User: The target is an aldehyde-activating protein from Alphaproteobacteria.

Target sequence: MTVAKMRRGQCLCGRVSVAIPASKVEVGVCHCDTCRQWCSGPWMAIQSPEATIEGETLEVFRSSAFAERGFCARCGSAIFHRLQDGPELAVSAGLFKPDDFSLSFQICNDRKPAFYSISEETPVMTSRQLALRWVPKLLGRRLLKIAGLRD

Starting nanobody, numbered sequentially: QVQLQESGGGLVQAGGSLRLSCAASGRTSRLKTMGWFRQAPGKEREFVAAVSWSGGSTYYADSVKGRFTISRDNAKNTVFLQMNSLKPEDTAVYYCAGLKAIRVYYSASDFDYWGKGTQVTVSS

The two are predicted to dock like this:
């Protein structure tokens, strides 16, 4: 095993920084409506639960019952998306110099508008397939919180 | 510089509850995560729980899931640890910790700021 070096990226104004493992970087593409509203295009991101994200202008918007989106409040750069109460964390691929990135998968292809396409051939997953994978996990996390009565 | 002050520790019988508080003061605008660690005699300091400063996402060590709840009062720059169903193995000094970053996995070496700790003792 090679020891993963940390790769660093930053938002447009430089005030928010992200560090991820520097090994081979796999980029995913999300075509869903929410990502397209957020980025004015599909969101290209790196799944990195090991990511470290910091900066005084980093703000967090709770975009659904299960998800948060981080952005730079000064320059508007989209920084991250994460699922609450779990390890799922993705960071914008565009924050980094793309020396050895590869496009590895796409999700929500049933929501992709017709005016663009991705020429790289990758595994794909529809929004229904994604929901079947994640909704039971997310509901389970919520039911455990409710049943635990941890307040 | 950020200062963290814990309170709420003490002696409690097994099965009981305690609520720890941690007040953050100073230049808190850089804090993105607050958490709790604990250290029992002869053991390494271990992660207990963390909460993001603005978004509210919470994370727990497996040993405390279902029994402990971390929360934040944004207006008071304060983080709480509600500890229910306490066991003798929960006996430790509990440390509040602050981190200038958002992460998913936390170790003690990642955190930038530390409180002095508060003793929690759970009798059988």

Advisor: All structures and binding changes here are computed predictions, not measurements.

User: What happens with the nanobody substitutions Arg30 to Tyr, Ser54 to Val, Gly56 to Ser and Ala101 to Phe?

Advisor: Arg30 forms a salt bridge with target Glu56, while the others graze target Val60, Glu68 and residues 52–54, respectively. The design ranks worse. It has no reliable pose, so the cause is unclear.

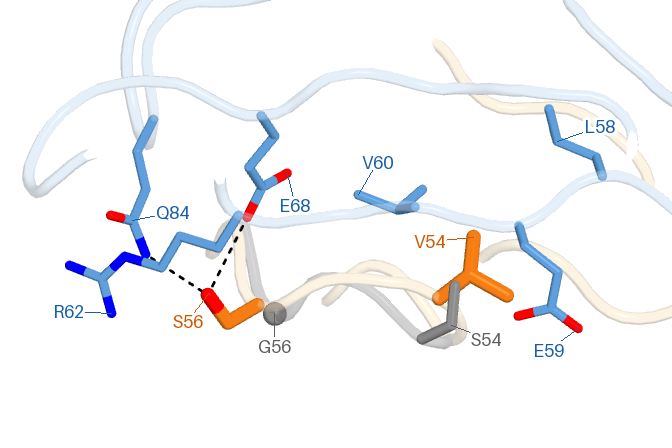
Gly56 to Ser and Ser54 to Val near target Val60 and Glu68, with old side chains gray, new ones orange and target residues blue. In every panel, a dashed line is a polar contact in that particular model; the text counts only contacts that most of the models share.

User: How about Tyr105 to Ile, in CDR3?

Advisor: Tyr105 rests against target Pro49. Predicted binding is essentially unchanged. Ile makes no lasting contact and the pose shifts, suggesting the ring is dispensable.

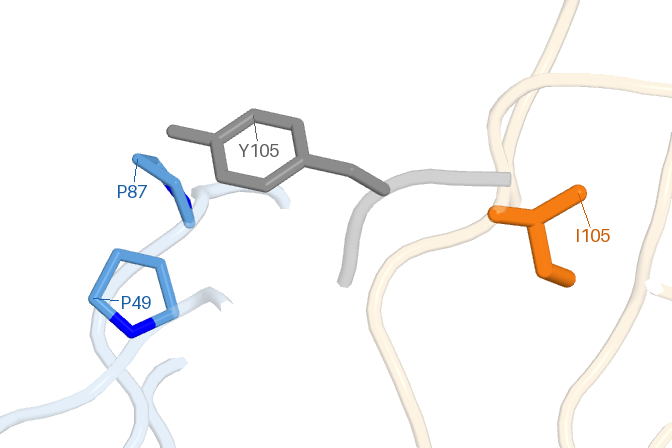
Tyr105 to Ile beside target Pro49 and Pro87.

User: And Tyr105 to Arg?

Advisor: Giving up the same Pro49 contact, this design ranks better and becomes the reference. Arg105 has no stable partner, though nanobody Lys32 gains contacts with target Glu56. Positive charge may suit this acidic surface, but the contacts don't establish that.

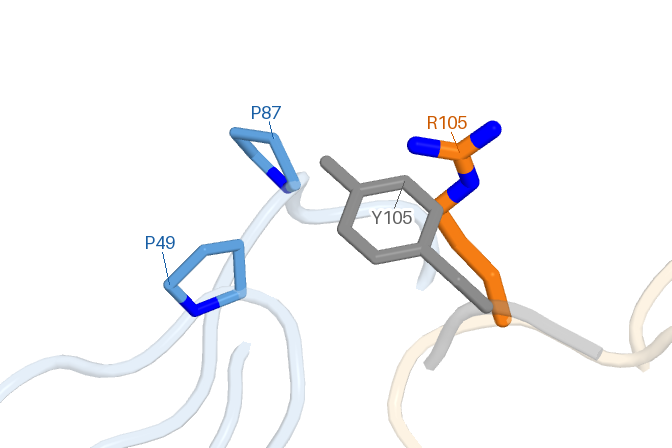
Tyr105 to Arg beside target Pro49 and Pro87.

User: What about Arg27 to Asn, Ser54 to His and Ala101 to Phe?

Advisor: Arg27 pairs with target Glu56, Ser54 hydrogen-bonds to the target's Val60 backbone, and Ala101 brushes its residues 52–54. Predicted binding is sharply reduced, with no dependable pose. Lost bonds or crowding could be responsible.

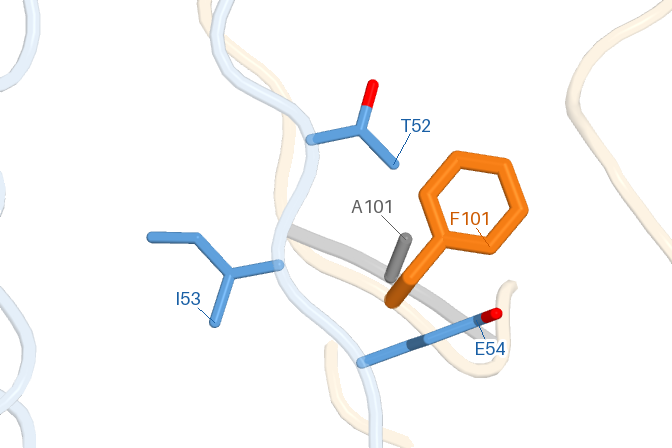
Ala101 to Phe near target Thr52, Ile53 and Glu54.

User: Suppose we combine Ser29 to Gln, Thr58 to Asn, Lys100 to Tyr and Ile102 to Gln?

Advisor: Ser29 hydrogen-bonds to target Glu56, and Thr58 and Lys100 make only glancing contacts. Ile102 pairs backbones with target Ile53 and nestles against Leu58 and Phe80. The design ranks far worse and finds no convincing pose. Polar Gln may suit that hydrophobic patch poorly, though it isn't tested alone.

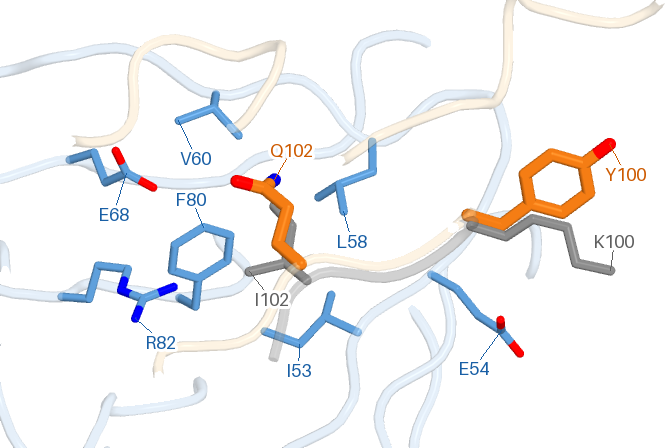
Ile102 to Gln and Lys100 to Tyr, overlaid on the reference pose near target Ile53, Leu58 and Phe80.

User: What of Arg30 to Ala, Lys32 to Tyr, Gly56 to Asp and Val104 to Phe?

Advisor: Arg30 and Lys32 engage target Glu56, Gly56 skims target Arg62, and Val104 lies against the target's Pro49 and residues 87–89. The set is predicted to weaken binding greatly, leaving the pose uncertain. Possibly Tyr cannot reproduce Lys32's bonds to the target backbone, or Phe is too large.

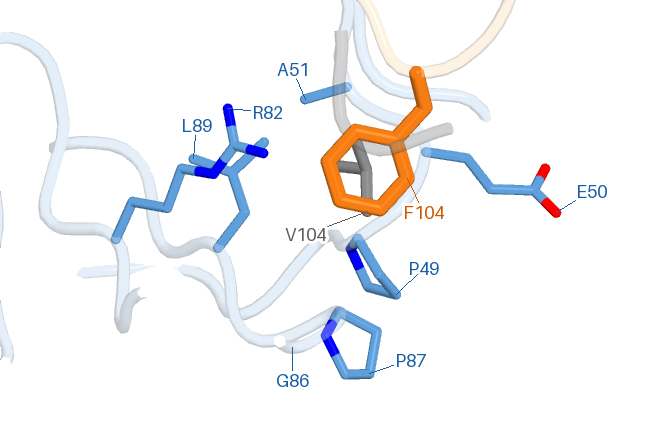
Val104 to Phe among target Pro49, Pro87 and Leu89.

User: What does Arg30 to Ser do by itself?

Advisor: It removes the salt bridge to target Glu56, and the design ranks about the same. Ser hardly reaches Glu56, so that charge pair seems expendable.

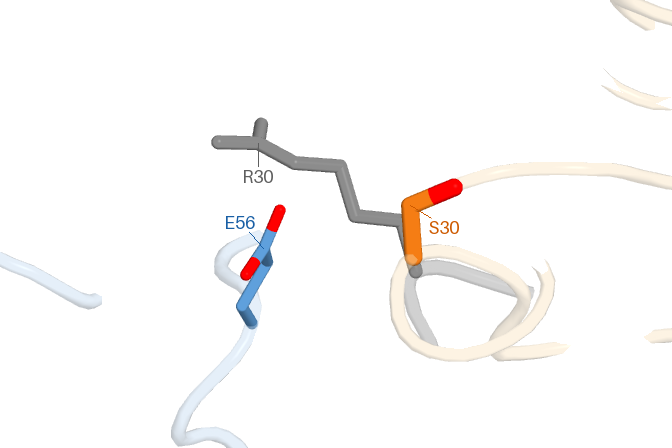
Arg30 to Ser beside target Glu56.

User: And its CDR1 neighbor, Ser29 to Gly?

Advisor: Ser29 hydrogen-bonds to the same target glutamate. Predicted binding holds level. Gly keeps only a faint contact, suggesting this bond adds little.

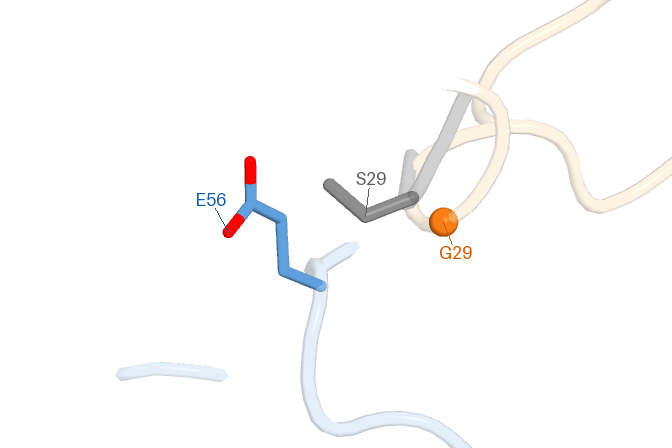
Ser29 to Gly beside target Glu56.

User: How does Val104 to Pro fare?

Advisor: Val104 contacts target Pro49 and residues 87–89, and its backbone bonds to target Arg82. The ranking barely moves. Pro loses that bond but fits against target Pro49, Ala51, Glu88 and Leu89, so another compact nonpolar residue apparently serves.

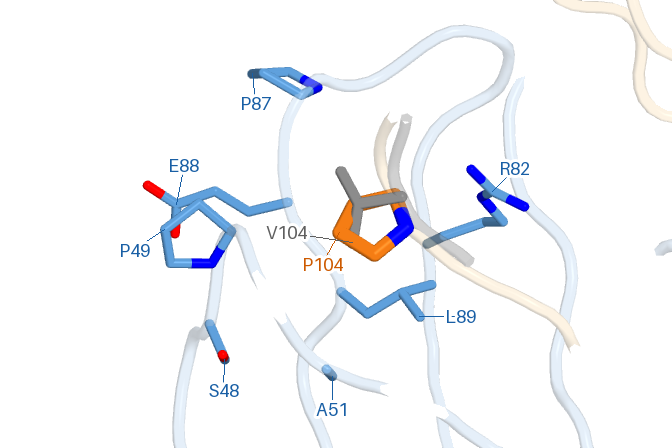
Val104 to Pro among target Pro49, Ala51, Glu88 and Leu89.

User: What about Ser57 to Gly, in CDR2?

Advisor: Ser57 hydrogen-bonds to target Arg62 and Glu68. Predicted binding is improved, making this the reference. Gly57 bonds to Glu68 through its backbone, and nanobody Ser52 now bonds there too. Removing the side chain may let the loop settle more favorably.

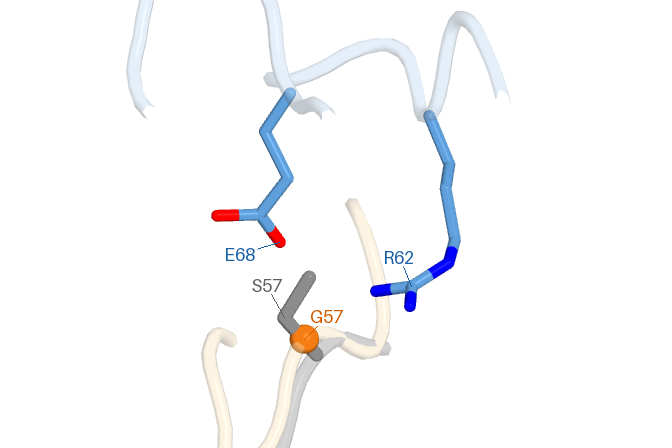
Ser57 to Gly near target Arg62 and Glu68.

User: Take Ser29 to Leu, Ser54 to Asp, Arg103 to Lys and Tyr106 to Glu together.

Advisor: The serines bond to target Glu56 and Val60, Arg103 bonds to target Thr52 and Arg82, and Tyr106 just reaches Arg82. This design ranks much worse. No trustworthy pose emerges, though added acids might be repelled by the target's carboxylates.

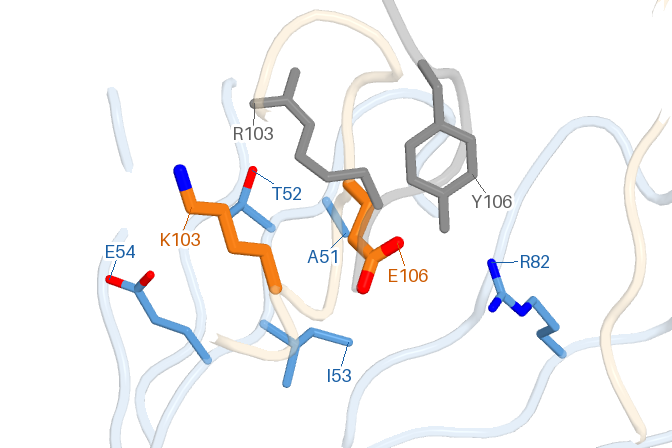
Arg103 to Lys and Tyr106 to Glu, overlaid on the reference pose near target Thr52 and Arg82.

User: Does Ser107 to Glu matter?

Advisor: Ser107 has no regular target partner, and predicted binding is unchanged. Glu also stays clear, which probably explains the tolerance, although nanobody Tyr106 gains a bond to target Arg82.

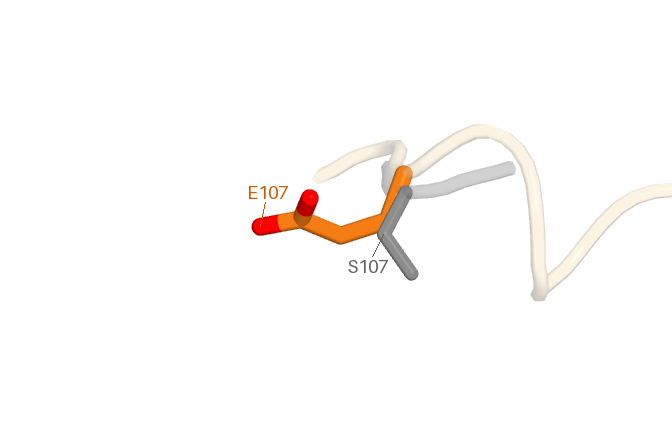
Ser107 to Glu, with no target residue close enough to draw.

User: What if Arg30 to Ser and Ser107 to Glu join Val104 to Ala and Asp110 to Phe?

Advisor: Arg30 pairs with target Glu56, Val104 touches target Pro49, Glu88 and Leu89, and the other two sit off the interface. The combination is predicted to strengthen binding, and all four carry into the reference. Ala104 retains Pro49 and Leu89, Phe110 makes no lasting contact, and nanobody Arg105 gains a salt bridge to target Glu50. Ser30 and Glu107 are each neutral alone, hinting at Ala104 or Phe110, but neither is isolated.

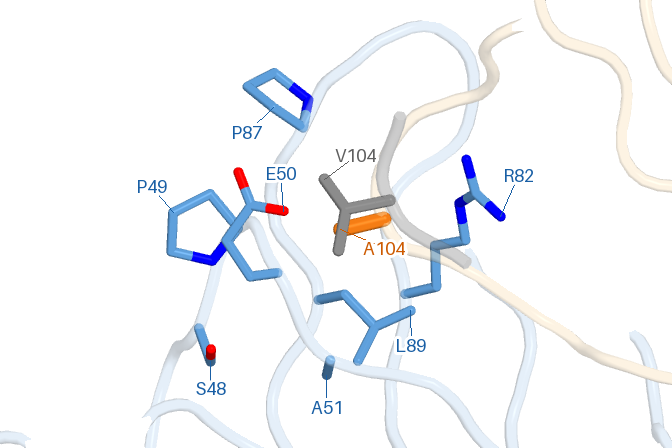
Val104 to Ala near target Pro49, Glu50 and Leu89.

User: How about Gly56 to Arg, Tyr59 to Thr and Tyr106 to Asp?

Advisor: Gly56's backbone bonds to target Arg62, both tyrosines bond to target Arg82, and Tyr59 also contacts Glu68 and Gln84. Predicted binding falls steeply, without a credible pose. Arg56 might crowd or repel Arg62, but the cause is unresolved.

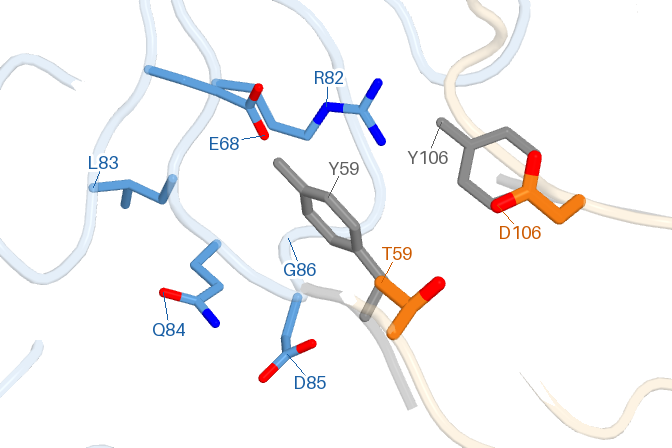
Tyr59 to Thr and Tyr106 to Asp near target Glu68, Arg82 and Gln84.

User: And Lys32 to Arg?

Advisor: Lys32 hydrogen-bonds to the target backbone at Gly55, Glu56 and Leu58. The design ranks worse. Arg keeps those bonds, and other contacts appear while nanobody Gly56 loses target Arg62. The larger group may nudge the loops, but the contacts offer no clear explanation.

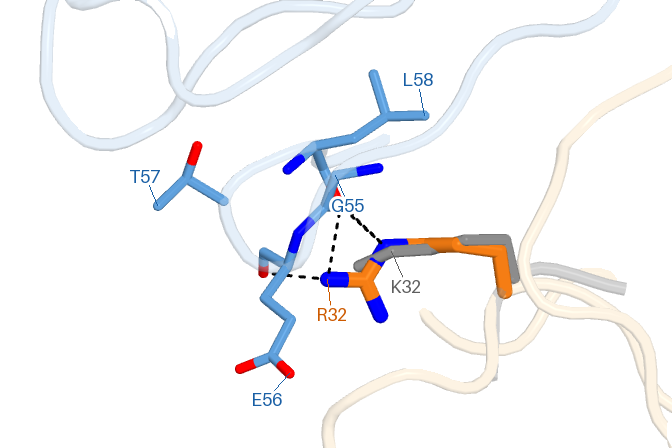
Lys32 to Arg beside target Gly55, Glu56 and Leu58.

User: What about Tyr59 to Ser alone?

Advisor: Tyr59 bonds to target Glu68 and Arg82 and leans on Gln84. Predicted binding stays about the same. Ser merely grazes target Asp85, so the tyrosine's contacts appear optional.

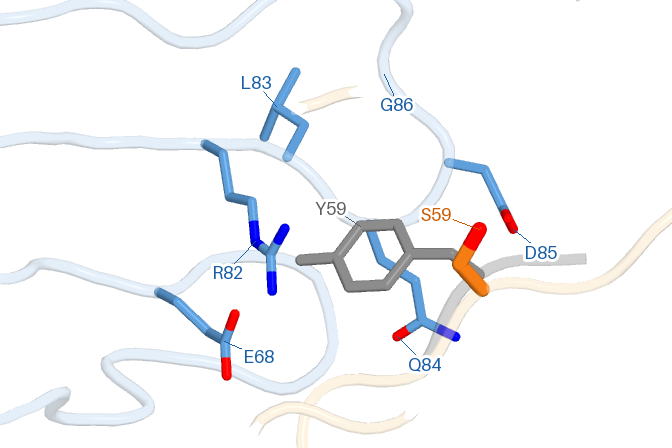
Tyr59 to Ser near target Glu68, Arg82 and Asp85.

User: And Tyr59 to Ser with Leu31 to Ile and Ser54 to Gly?

Advisor: Tyr59 has those same partners, Leu31 has none, and Ser54 bonds to the target's Val60 backbone. This ranks better and becomes the reference. The new residues touch little, but nanobody Gly55 gains a backbone bond to target Arg62, and Ala104 pairs backbones with target Ala51. A slimmer CDR2 may seat better, though Ile31 could also contribute.

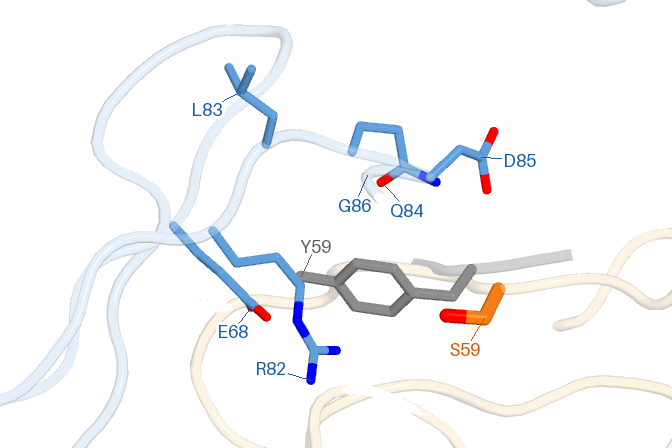
Tyr59 to Ser near target Arg82 and Gln84.

User: What happens with Gly54 to Asp, Arg103 to Ile and Arg105 to Asn?

Advisor: Gly54 brushes target Val60 and Phe61, Arg103 hydrogen-bonds to target Thr52, and Arg105 pairs with target Glu50. Predicted binding is greatly reduced. Asp54 bonds to the Val60 backbone and Asn105 to that of target Pro49, while Ile103 only rests on Thr52. The salt bridge and the backbone bonds to Arg62 and Ala51 vanish. Trading positive charge for negative near an acidic surface plausibly contributes.

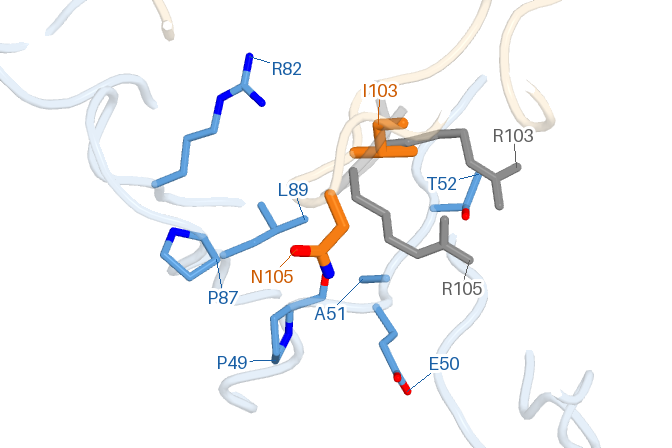
Arg103 to Ile and Arg105 to Asn near target Pro49, Glu50 and Thr52.

User: Which design is best overall?

Advisor: The reference carrying Ser30, Ile31, Gly54, Gly57, Ser59, Ala104, Arg105, Glu107 and Phe110 ranks far better than the start, with a confidently predicted interface.

Its sequence: QVQLQESGGGLVQAGGSLRLSCAASGRTSSIKTMGWFRQAPGKEREFVAAVSWGGGGTSYADSVKGRFTISRDNAKNTVFLQMNSLKPEDTAVYYCAGLKAIRARYEASFFDYWGKGTQVTVSS

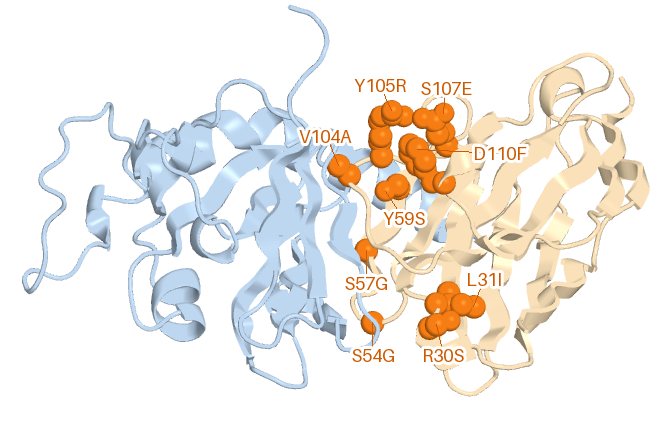
The final complex, with target pale blue, nanobody pale orange and changed side chains as orange spheres.

User: What does this target want from a binder?

Advisor: The predictions favor a CDR3 that pairs backbones with target Ala51 and Ile53. Hydrophobic Ile102 meets target Val60, Phe80 and Leu89, and a compact nonpolar residue at 104 fits target Pro49 and Leu89. Arginines at 103 and 105 engage target Thr52 and Glu50.

In CDR1, they prefer Lys32 over Arg against the target's Glu56 and Leu58 backbone. In CDR2, they favor small residues, with Gly55 bonding to target Arg62, Ser52 and Gly57 to Glu68, and Thr58 to Gln84. Nanobody positions 29, 30, 59 and 107 tolerate the single substitutions tried.

They disfavor larger or acidic residues at nanobody positions 54 and 56, Phe at 101 or 104, and Gln at 102, although those warnings come only from combined substitutions.